# Side-chain substitutions in a minibinder against an MPN domain-containing protein

The target is an MPN domain-containing protein from Pseudomonadota.

Target sequence: MIVTLPPDLIAKFEKALSRAGTREIGGVLVGEHVADEEFRVVDLSVQRSGGTESCFVRHPKKHRRFMRSFFRRTGADYARFNYLGEWHSHPLYLPVPSTTDLAQMQLIVEDGSDAPLFAVLLIIRLDGGERIELGATAFTPGSSPTRVEIRVQPRPADDPTLSGKPTLWSWQRSGWWRRQDINRRND

Starting binder sequence: MRKRKTLKEVAEMLIDWFKNGDKNNKKPYFSGKTGLTEDEVLDLLAEITILSAYDETFEELLERIK

Computed backbone of the complex, before any changes:
């Protein structure tokens, strides 16, 4: 799996982590399914509360308006644009998931039949206040977590965050739905 | 009456699509035929993705809406 980040979201992380200091902060990732096993982060939310130097507690209700705004901006094209996962910072630790992080993310994808089919955890560190370090892990029901390749690339010209409300004429693209079709093939 | 689908009916259609994908080769649309506003549709999508992923099951969501 590949996850692409635009440079302006890297700058957003730098700003948020600088303000938080040694406290963990985090939020929700929303993305676009751009190709087989390839996703682009479109936007992210920032929750500044609920963190300590070693722990981040998600408060889902704080992100409801962010998600609603994302679906409005993307024309409710939830097959192409949807929830991708979450992120949080490790200001005092390497950008790798703890045992607790791994267990919580596995619960998100396996907690009953109502979970997303997969989720990405992006962990971020601002090393020495100057350099962003990133680690990404993918979680799928019934499977061990896998490493995600991170790429930094400019936003496409038709990005909904750049051009306002997108048209619904892009019904031909598949998002999370396309991945289900691929998995259907085999015994 | 017959003119408007309930929030629960539309939520059930969305949840079925999220769970099963395109098995029926249909994606639910929230045209004027459902009688729902854009805001009502956007609220359901936000509830299904964020609250159901973290706070509640789809069953719990469906029980609290009409």
């Amino acid at each position: 799996m590949i996850v692409t980040l635009p440079p302006d979201l890297i700058a957003k992380f730098e700003k948020a982590l600088s303000r938080a200091g040694t406290r963990e902060i985090g939020g929700v990732l929303v993305g676009e399914h751009v190709a087989d096993e390839e996703f682009r982060v479109v936007d992210l939310s920032v929750q500044r509360s609920g963190g300590t130097e070693s722990c981040f507690v998600r408060h889902p209700k704080k992100h409801r308006r962010f998600m609603r705004s994302f679906f409005r901006r993307t024309g409710a094209d939830y097959a192409r644009f949807n929830y991708l996962g979450e992120w949080h910072s490790h200001p005092l630790y390497l950008p790798v998931p703890s045992t607790t992080d791994l267990a919580q993310m596995q619960l998100i994808v396996e907690d009953g039949s109502d979970a997303p089919l997969f989720a990405v955890l992006l962990i971020i560190r601002l090393d020495g206040g100057e350099r962003i370090e990133l680690g990404a892990t993918a979680f799928t029901p019934g499977s061990s977590p896998t490493r995600v390749e991170i790429r930094v690339q400019p936003r496409p010209a038709d990005d909904p965050t750049l051009s306002g409300k997108p048209t619904l004429w892009s019904w031909q693209r598949s998002g999370w739905w396309r991945r289900q079709d691929i998995n259907r093939r085999n015994d | 009456m017959r003119k408007r689908k309930t929030l629960k009916e539309v939520a059930e259609m969305l949840i079925d699509w999220f769970k099963n994908g395109d098995k029926n080769n249909k994606k639910p649309y929230f045209s004027g035929k459902t009688g729902l506003t854009e805001d009502e549709v956007l609220d359901l999508l936000a509830e299904i993705t964020i609250l159901s992923a973290y706070d509640e099951t789809f069953e719990e969501l469906l029980e609290r809406i009409k």

All structures and outcomes described here were computed, and none has been tested in the laboratory.

## 1. L7K/N25D/I50L

L7K/N25D/I50L made a far poorer predicted binder than the starting design, the first parent. In that parent, I50 on binder helix 2 rested against target V28, P60 and M67, whereas L7 had no lasting contact and N25 only grazed target W177. The variant could not be placed reliably on the target. Moving the branch point at position 50 may have disturbed a hydrophobic fit, but either companion could also have been responsible.

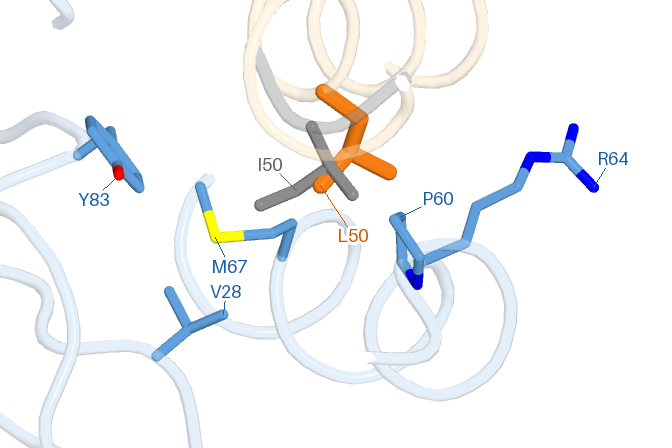
I50L overlaid on the parent's pose near target V28, P60, R64, M67 and Y83, with the old side chain gray, the new one orange and target residues blue. These views use one predicted model apiece and draw its polar contacts as dashes; the text goes by what most predictions agree on, which may be fewer bonds.

## 2. S31Q/I50L

With S31Q/I50L, the modelled interaction became much weaker, and again no dependable binding arrangement emerged. Binder S31 lay in a loop without steady target contacts. Suspicion therefore fell on the shared I50L, at least in this sequence background, although it had not been tested alone.

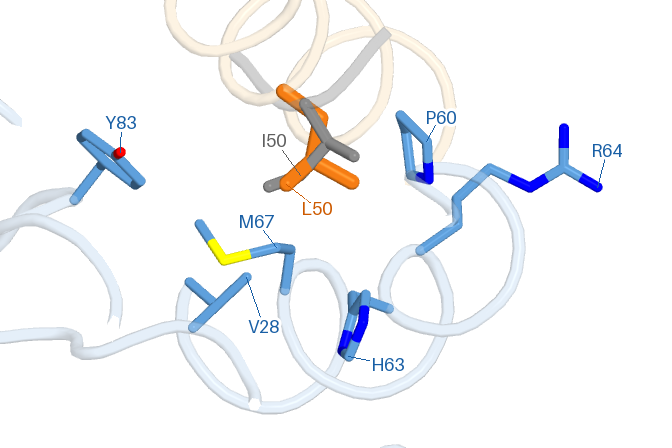
I50L among target V28, P60, H63, R64, M67 and Y83.

## 3. E47M/Y54F

E47M/Y54F was strongly disfavored by the calculation. On helix 2 of the parent, E47 formed a salt bridge with target R64, while Y54 lay against target R58, P60, Y83 and I108 and hydrogen-bonded to Y83 and E86. The substitutions removed the carboxylate and hydroxyl that made these polar contacts. Their joint loss may explain why the variant's position was uncertain.

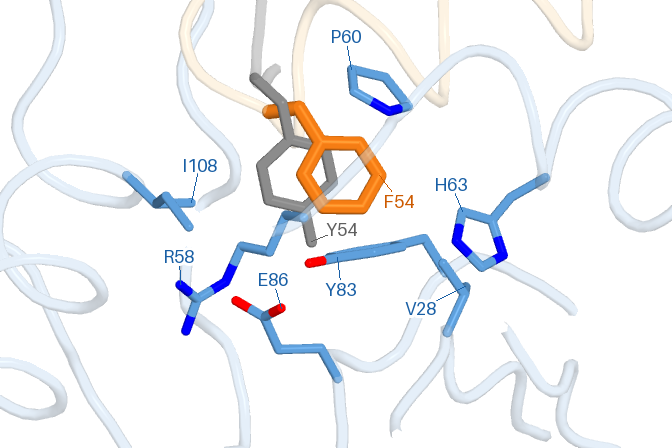
Y54F with target V28, R58, P60, H63, Y83, E86 and I108.

## 4. I50L/Y54F/D55G

I50L/Y54F/D55G came out ahead in the prediction and became the parent. The binder shifted: L50 kept target M67 but exchanged V28 and P60 for H63 and R64. F54, unable to make the tyrosine's hydrogen bonds, settled against target V28, R58, H59, P60 and H63. Just beyond helix 2, D55 had touched target P60, whereas G55 only brushed I108.

Other binder residues found new partners. T49 hydrogen-bonded to target Y78, S52 bonded to the backbone of target D114, and A53 met target Y83, although binder F58 lost its backbone bond to D114, among other losses.

Both I50L and Y54F had appeared in much poorer designs, so their value evidently depended on context. Glycine's flexibility may have let the helix end reseat, or L50 and F54 may have needed each other; the design did not separate these possibilities.

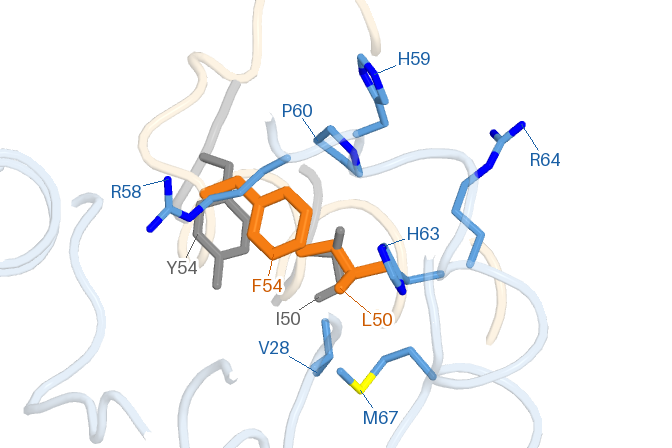
Y54F and I50L beside target V28, R58, H59, P60, H63, R64 and M67.

## 5. N24M/S31Q

N24M/S31Q left the prediction essentially unchanged, and the parent was retained. In the binder's loop, M24 leaned on target L117, which N24 had scarcely reached, and Q31 skimmed target W169. Binder Y29 also met target D181. These peripheral contacts apparently added little, and S31Q proved tolerable in this setting.

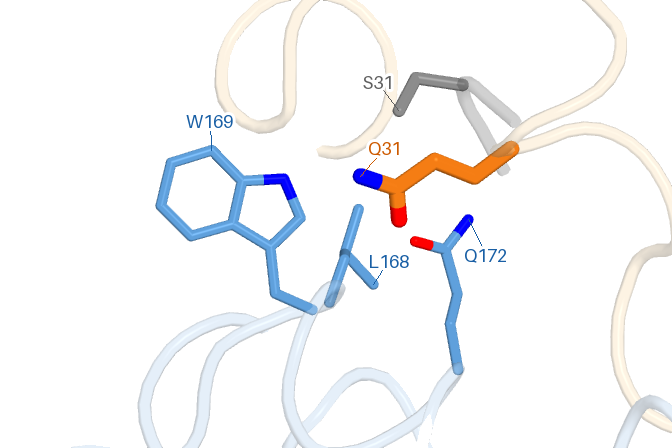
S31Q near target L168, W169 and Q172, with the parent overlaid on the variant's pose.

## 6. E47R/E60K

E47R/E60K was far inferior by the score and yielded no trustworthy complex. Binder E47 had paired with target R64, so arginine replaced an attraction with a likely repulsion. E60, on binder helix 3, had no steady contact, but its reversal also made the binder more positive, plausibly a liability against an arginine-rich target helix.

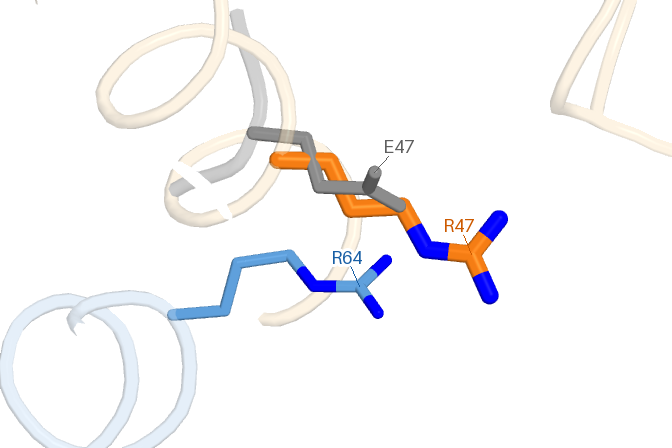
E47R overlaid on the parent's pose beside target R64.

## 7. K19Q/E47Y

The calculation rated K19Q/E47Y about level with the parent, which stayed in place. On binder helix 1, K19 had touched target S113 and formed a salt bridge with D114; Q19 made only glancing contact with D114. Y47 gave up the salt bridge to target R64 but still lay against it, as aromatic rings often do with arginine.

Meanwhile, binder L51 reached target P60 and binder F58 regained its backbone bond to D114, perhaps in compensation. Neither salt bridge was indispensable here.

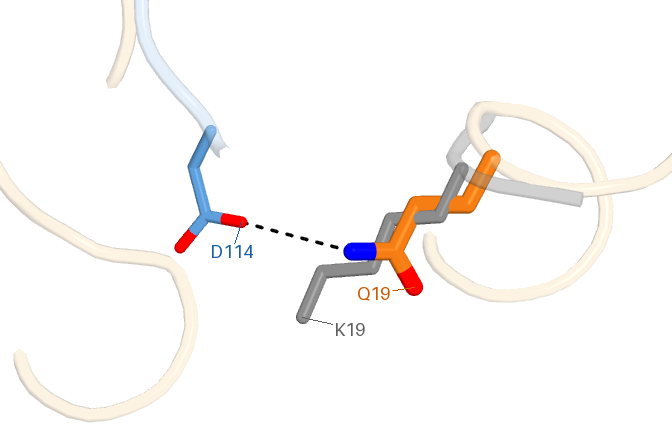
K19Q next to target D114, with the parent overlaid on the variant's pose.

## 8. N24E/Y29N/V41I

N24E/Y29N/V41I fell far behind in the prediction. None of the new side chains held a target contact, and of the old ones only N24 had even grazed the target, at A79 and L117. Yet the binder moved, losing the hydrogen bond from its T49 to target Y78 and the contacts of its K19 and E56 with target S113 and P60. The effect seemed indirect, and the contacts did not reveal which substitution caused it.

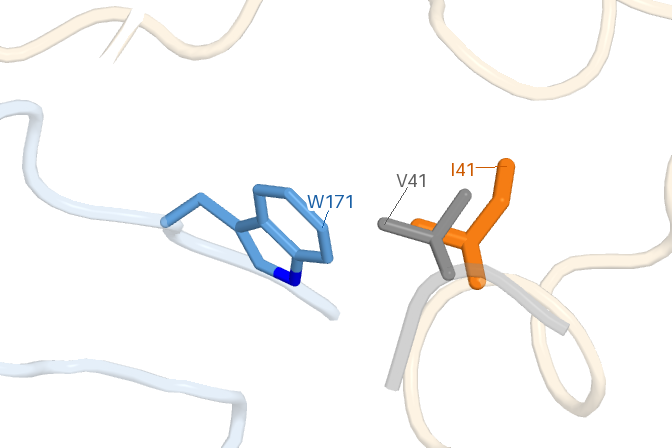
V41I with target W171.

## 9. E38K/D39T/A53K

E38K/D39T/A53K gave a much poorer predicted binder whose placement was unresolved. At the start of binder helix 2, D39 had formed a salt bridge with target R72, and E38 lay marginally against the same arginine. The substitutions removed both acids and introduced a like charge. Farther along, a long, charged lysine replaced the methyl group that A53 had set against target Y83. Repulsion and crowding were both plausible causes.

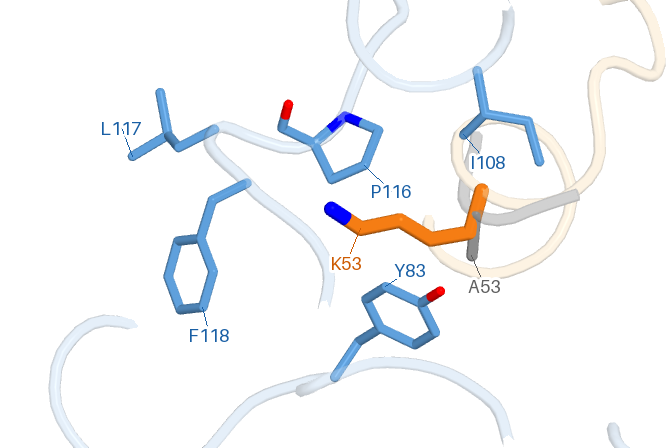
A53K overlaid on the parent's pose near target Y83, I108, P116, L117 and F118.

## 10. F58H/E60M

F58H/E60M weakened the modelled interaction. On binder helix 3, H58 preserved the phenylalanine's contact with target D114 and added a hydrogen bond to it, while position 60 stayed out of contact. As the binder shifted, its E56 paired with target R64, but its K19 lost the salt bridge to D114, and its A53 and F54 left target Y83 and V28. The new contacts apparently did not repay these losses.

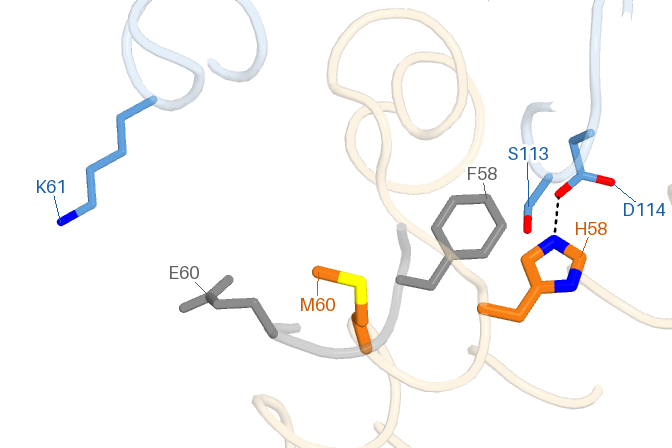
F58H and E60M with target K61, S113 and D114.

## 11. F18V/D22G

F18V/D22G was favored by the calculation and replaced the parent. On binder helix 1, F18 had touched target Y78 and D114; the smaller V18 kept only Y78. In the following loop, D22 had no steady partner, and G22 came lightly against target Y78 and A79.

Binder N24 gained a hydrogen bond to target D77, and binder F58 recovered its backbone bond to D114, although binder F54 lost target H59 and H63. Reduced bulk may have allowed a closer fit around the target's Y78 loop, and removing an aspartate may have eased the approach to D77.

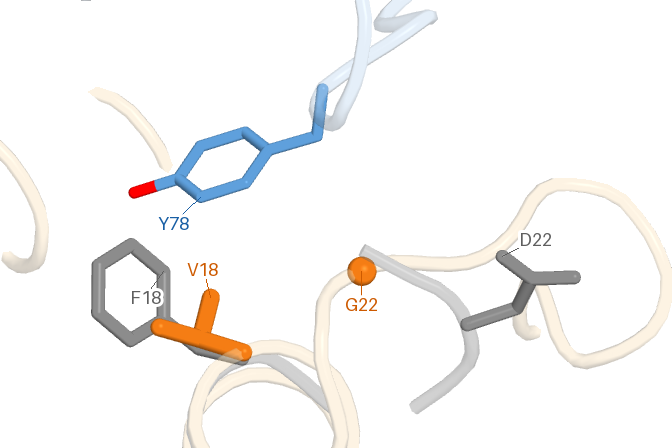
F18V and D22G around target Y78, with the parent overlaid on the variant's pose.

## 12. G22S/L50M

G22S/L50M was inferior by the score. Binder S22 made fuller contact with target Y78 than glycine had, but the hydrogen bond between binder N24 and target D77 disappeared. M50 retained target V28, H63 and M67 while losing R64. Even a small side chain at 22 may have displaced the loop, though the more flexible methionine could equally have been the cost.

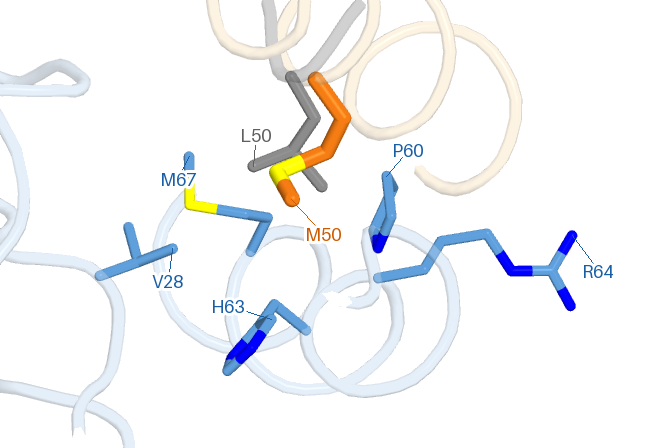
L50M among target V28, P60, H63, R64 and M67.

## 13. E47N/T49Q

The modelled interaction grew much weaker with E47N/T49Q, and no reliable docking remained. Binder E47 had supplied a salt bridge to target R64, while T49 fitted against target F71 and Y78 and hydrogen-bonded to Y78. Since an earlier design had tolerated losing that salt bridge, the longer glutamine in a compact aromatic site was a reasonable suspect. Asparagine, however, might also have covered R64 less well than tyrosine.

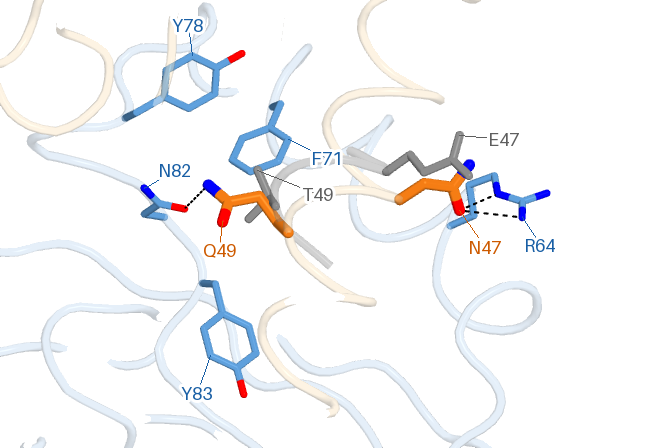
T49Q and E47N with target R64, F71, Y78, N82 and Y83.

## 14. D43W/L50Q

D43W/L50Q was heavily disfavored, leaving the predicted complex ill-defined. Binder D43 had formed a salt bridge with target R68, and L50 had nestled among target V28, H63, R64 and M67. A bulky indole thus replaced a matched charge, and a polar amide entered a largely hydrophobic contact. Either mismatch could have sufficed.

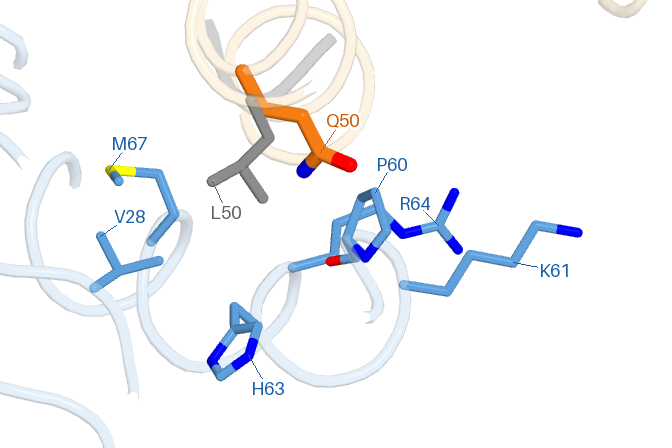
L50Q overlaid on the parent's pose among target V28, P60, K61, H63, R64 and M67.

## 15. V18F/S31V

V18F/S31V came out far behind in the prediction. The restored binder F18 again reached target D114 as well as Y78, and V31 lost the serine's faint contact with target R173. Binder K19 and S52 lost their polar links to D114, binder N24 lost its bond to target D77, and the binder's own R64 approached the like-charged target R64. This supported a preference for a small residue at 18 in this background, although S31V may have contributed.

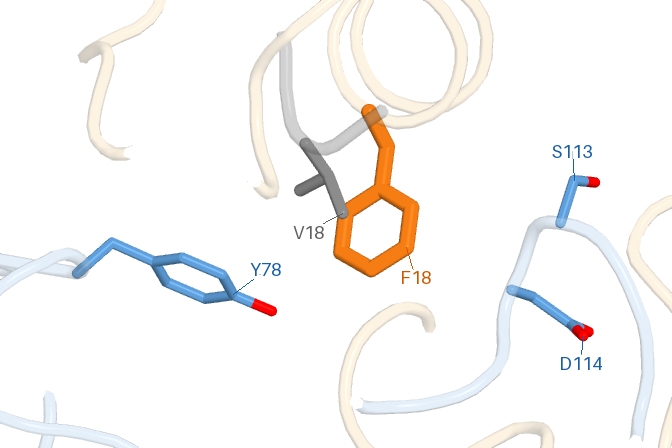
V18F beside target Y78, S113 and D114.

## 16. V41I/L51A

V41I/L51A produced a better predicted binder and was adopted as the parent. Neither helix 2 position had a steady target contact before or after. Binder T49 exchanged its close contact with target Y78 for one with M67, while keeping its hydrogen bond to Y78. These changes hardly explained the gain. Alanine's high helix propensity or better internal packing by isoleucine might have helped, though V41I had also been part of the much poorer design 8.

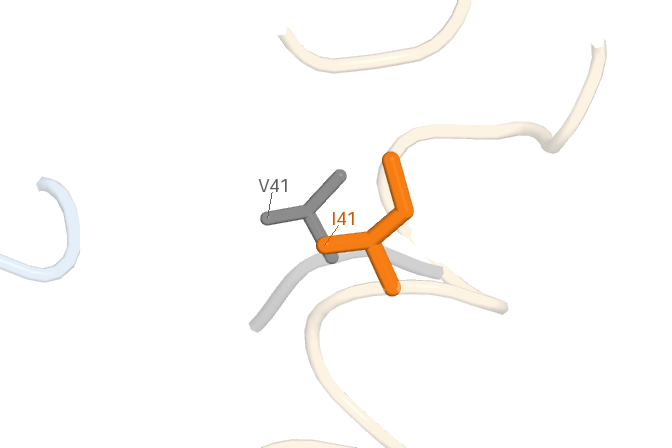
V41I, with no target residue close enough to be drawn.

## 17. T49V/E59L

T49V/E59L was markedly inferior by the score and was not kept. Binder V49, similar to threonine in shape, retained target M67 and F71 and added Y83, but had no hydroxyl to bond with Y78. On helix 3, L59 lost the glutamate's fleeting contact with target D114. Binder N24 and K27 also lost their hydrogen bonds to target D77 and the backbone of A76. The threonine hydroxyl may have helped hold the binder in register with this target loop, although E59L was not ruled out.

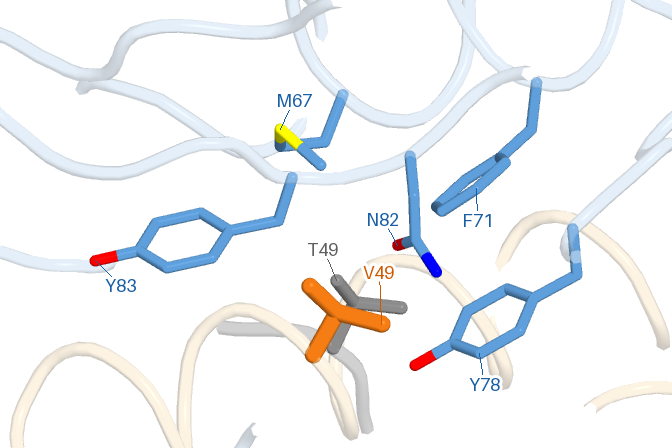
T49V among target M67, F71, Y78, N82 and Y83.

## What the predictions favor at this target

The best design overall was design 16, a far better predicted binder than the start, with a confidently modelled interface. It carried F18V/D22G/V41I/I50L/L51A/Y54F/D55G.

Final binder sequence: MRKRKTLKEVAEMLIDWVKNGGKNNKKPYFSGKTGLTEDEILDLLAEITLASAFGETFEELLERIK

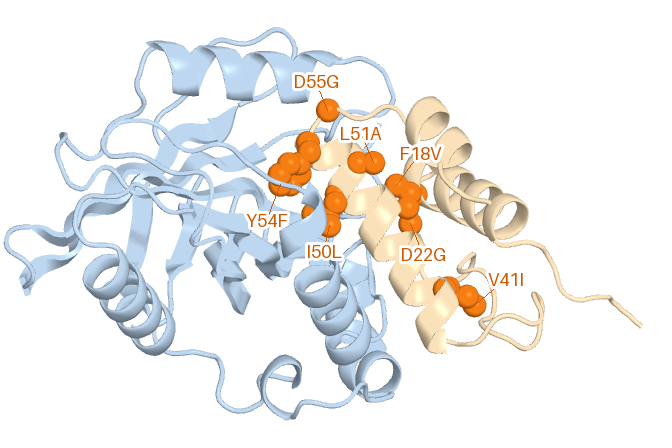
The final complex, with the target pale blue, the binder pale orange and side chains that differ from the start shown as orange spheres.

The predictions favored a hydrophobic face on binder helix 2. L42, L45 and A46 covered the region of target M67, R68, F71 and Y78; L50 met H63, R64 and M67; a small A53 fitted against Y83; and F54 lay on V28, R58 and P60. The leucine and phenylalanine at 50 and 54 were favored only as a set with G55. Position 49 appeared to suit threonine, which combined compact contact with a hydrogen bond to target Y78.

Acids at binder positions 39, 43 and 47 complemented target R72, R68 and R64, although tyrosine at 47 was tolerated alongside K19Q. At the target's Y78 loop, the favored arrangement placed binder W17 and a small V18 against the ring, with glycine at 22 and hydrogen bonds from N24 and K27. Target D114 was held by binder K19, S52 and the backbone of F58.

Designs were disfavored when they brought positive charge toward the target's arginines, enlarged binder positions 18, 22, 49 or 53, made position 50 polar, or removed the hydroxyl at 49. Because substitutions always came in groups, these preferences remain inferences. Across the series, an added local contact seemed to matter less to the predictions than preserving the fit of the whole interface.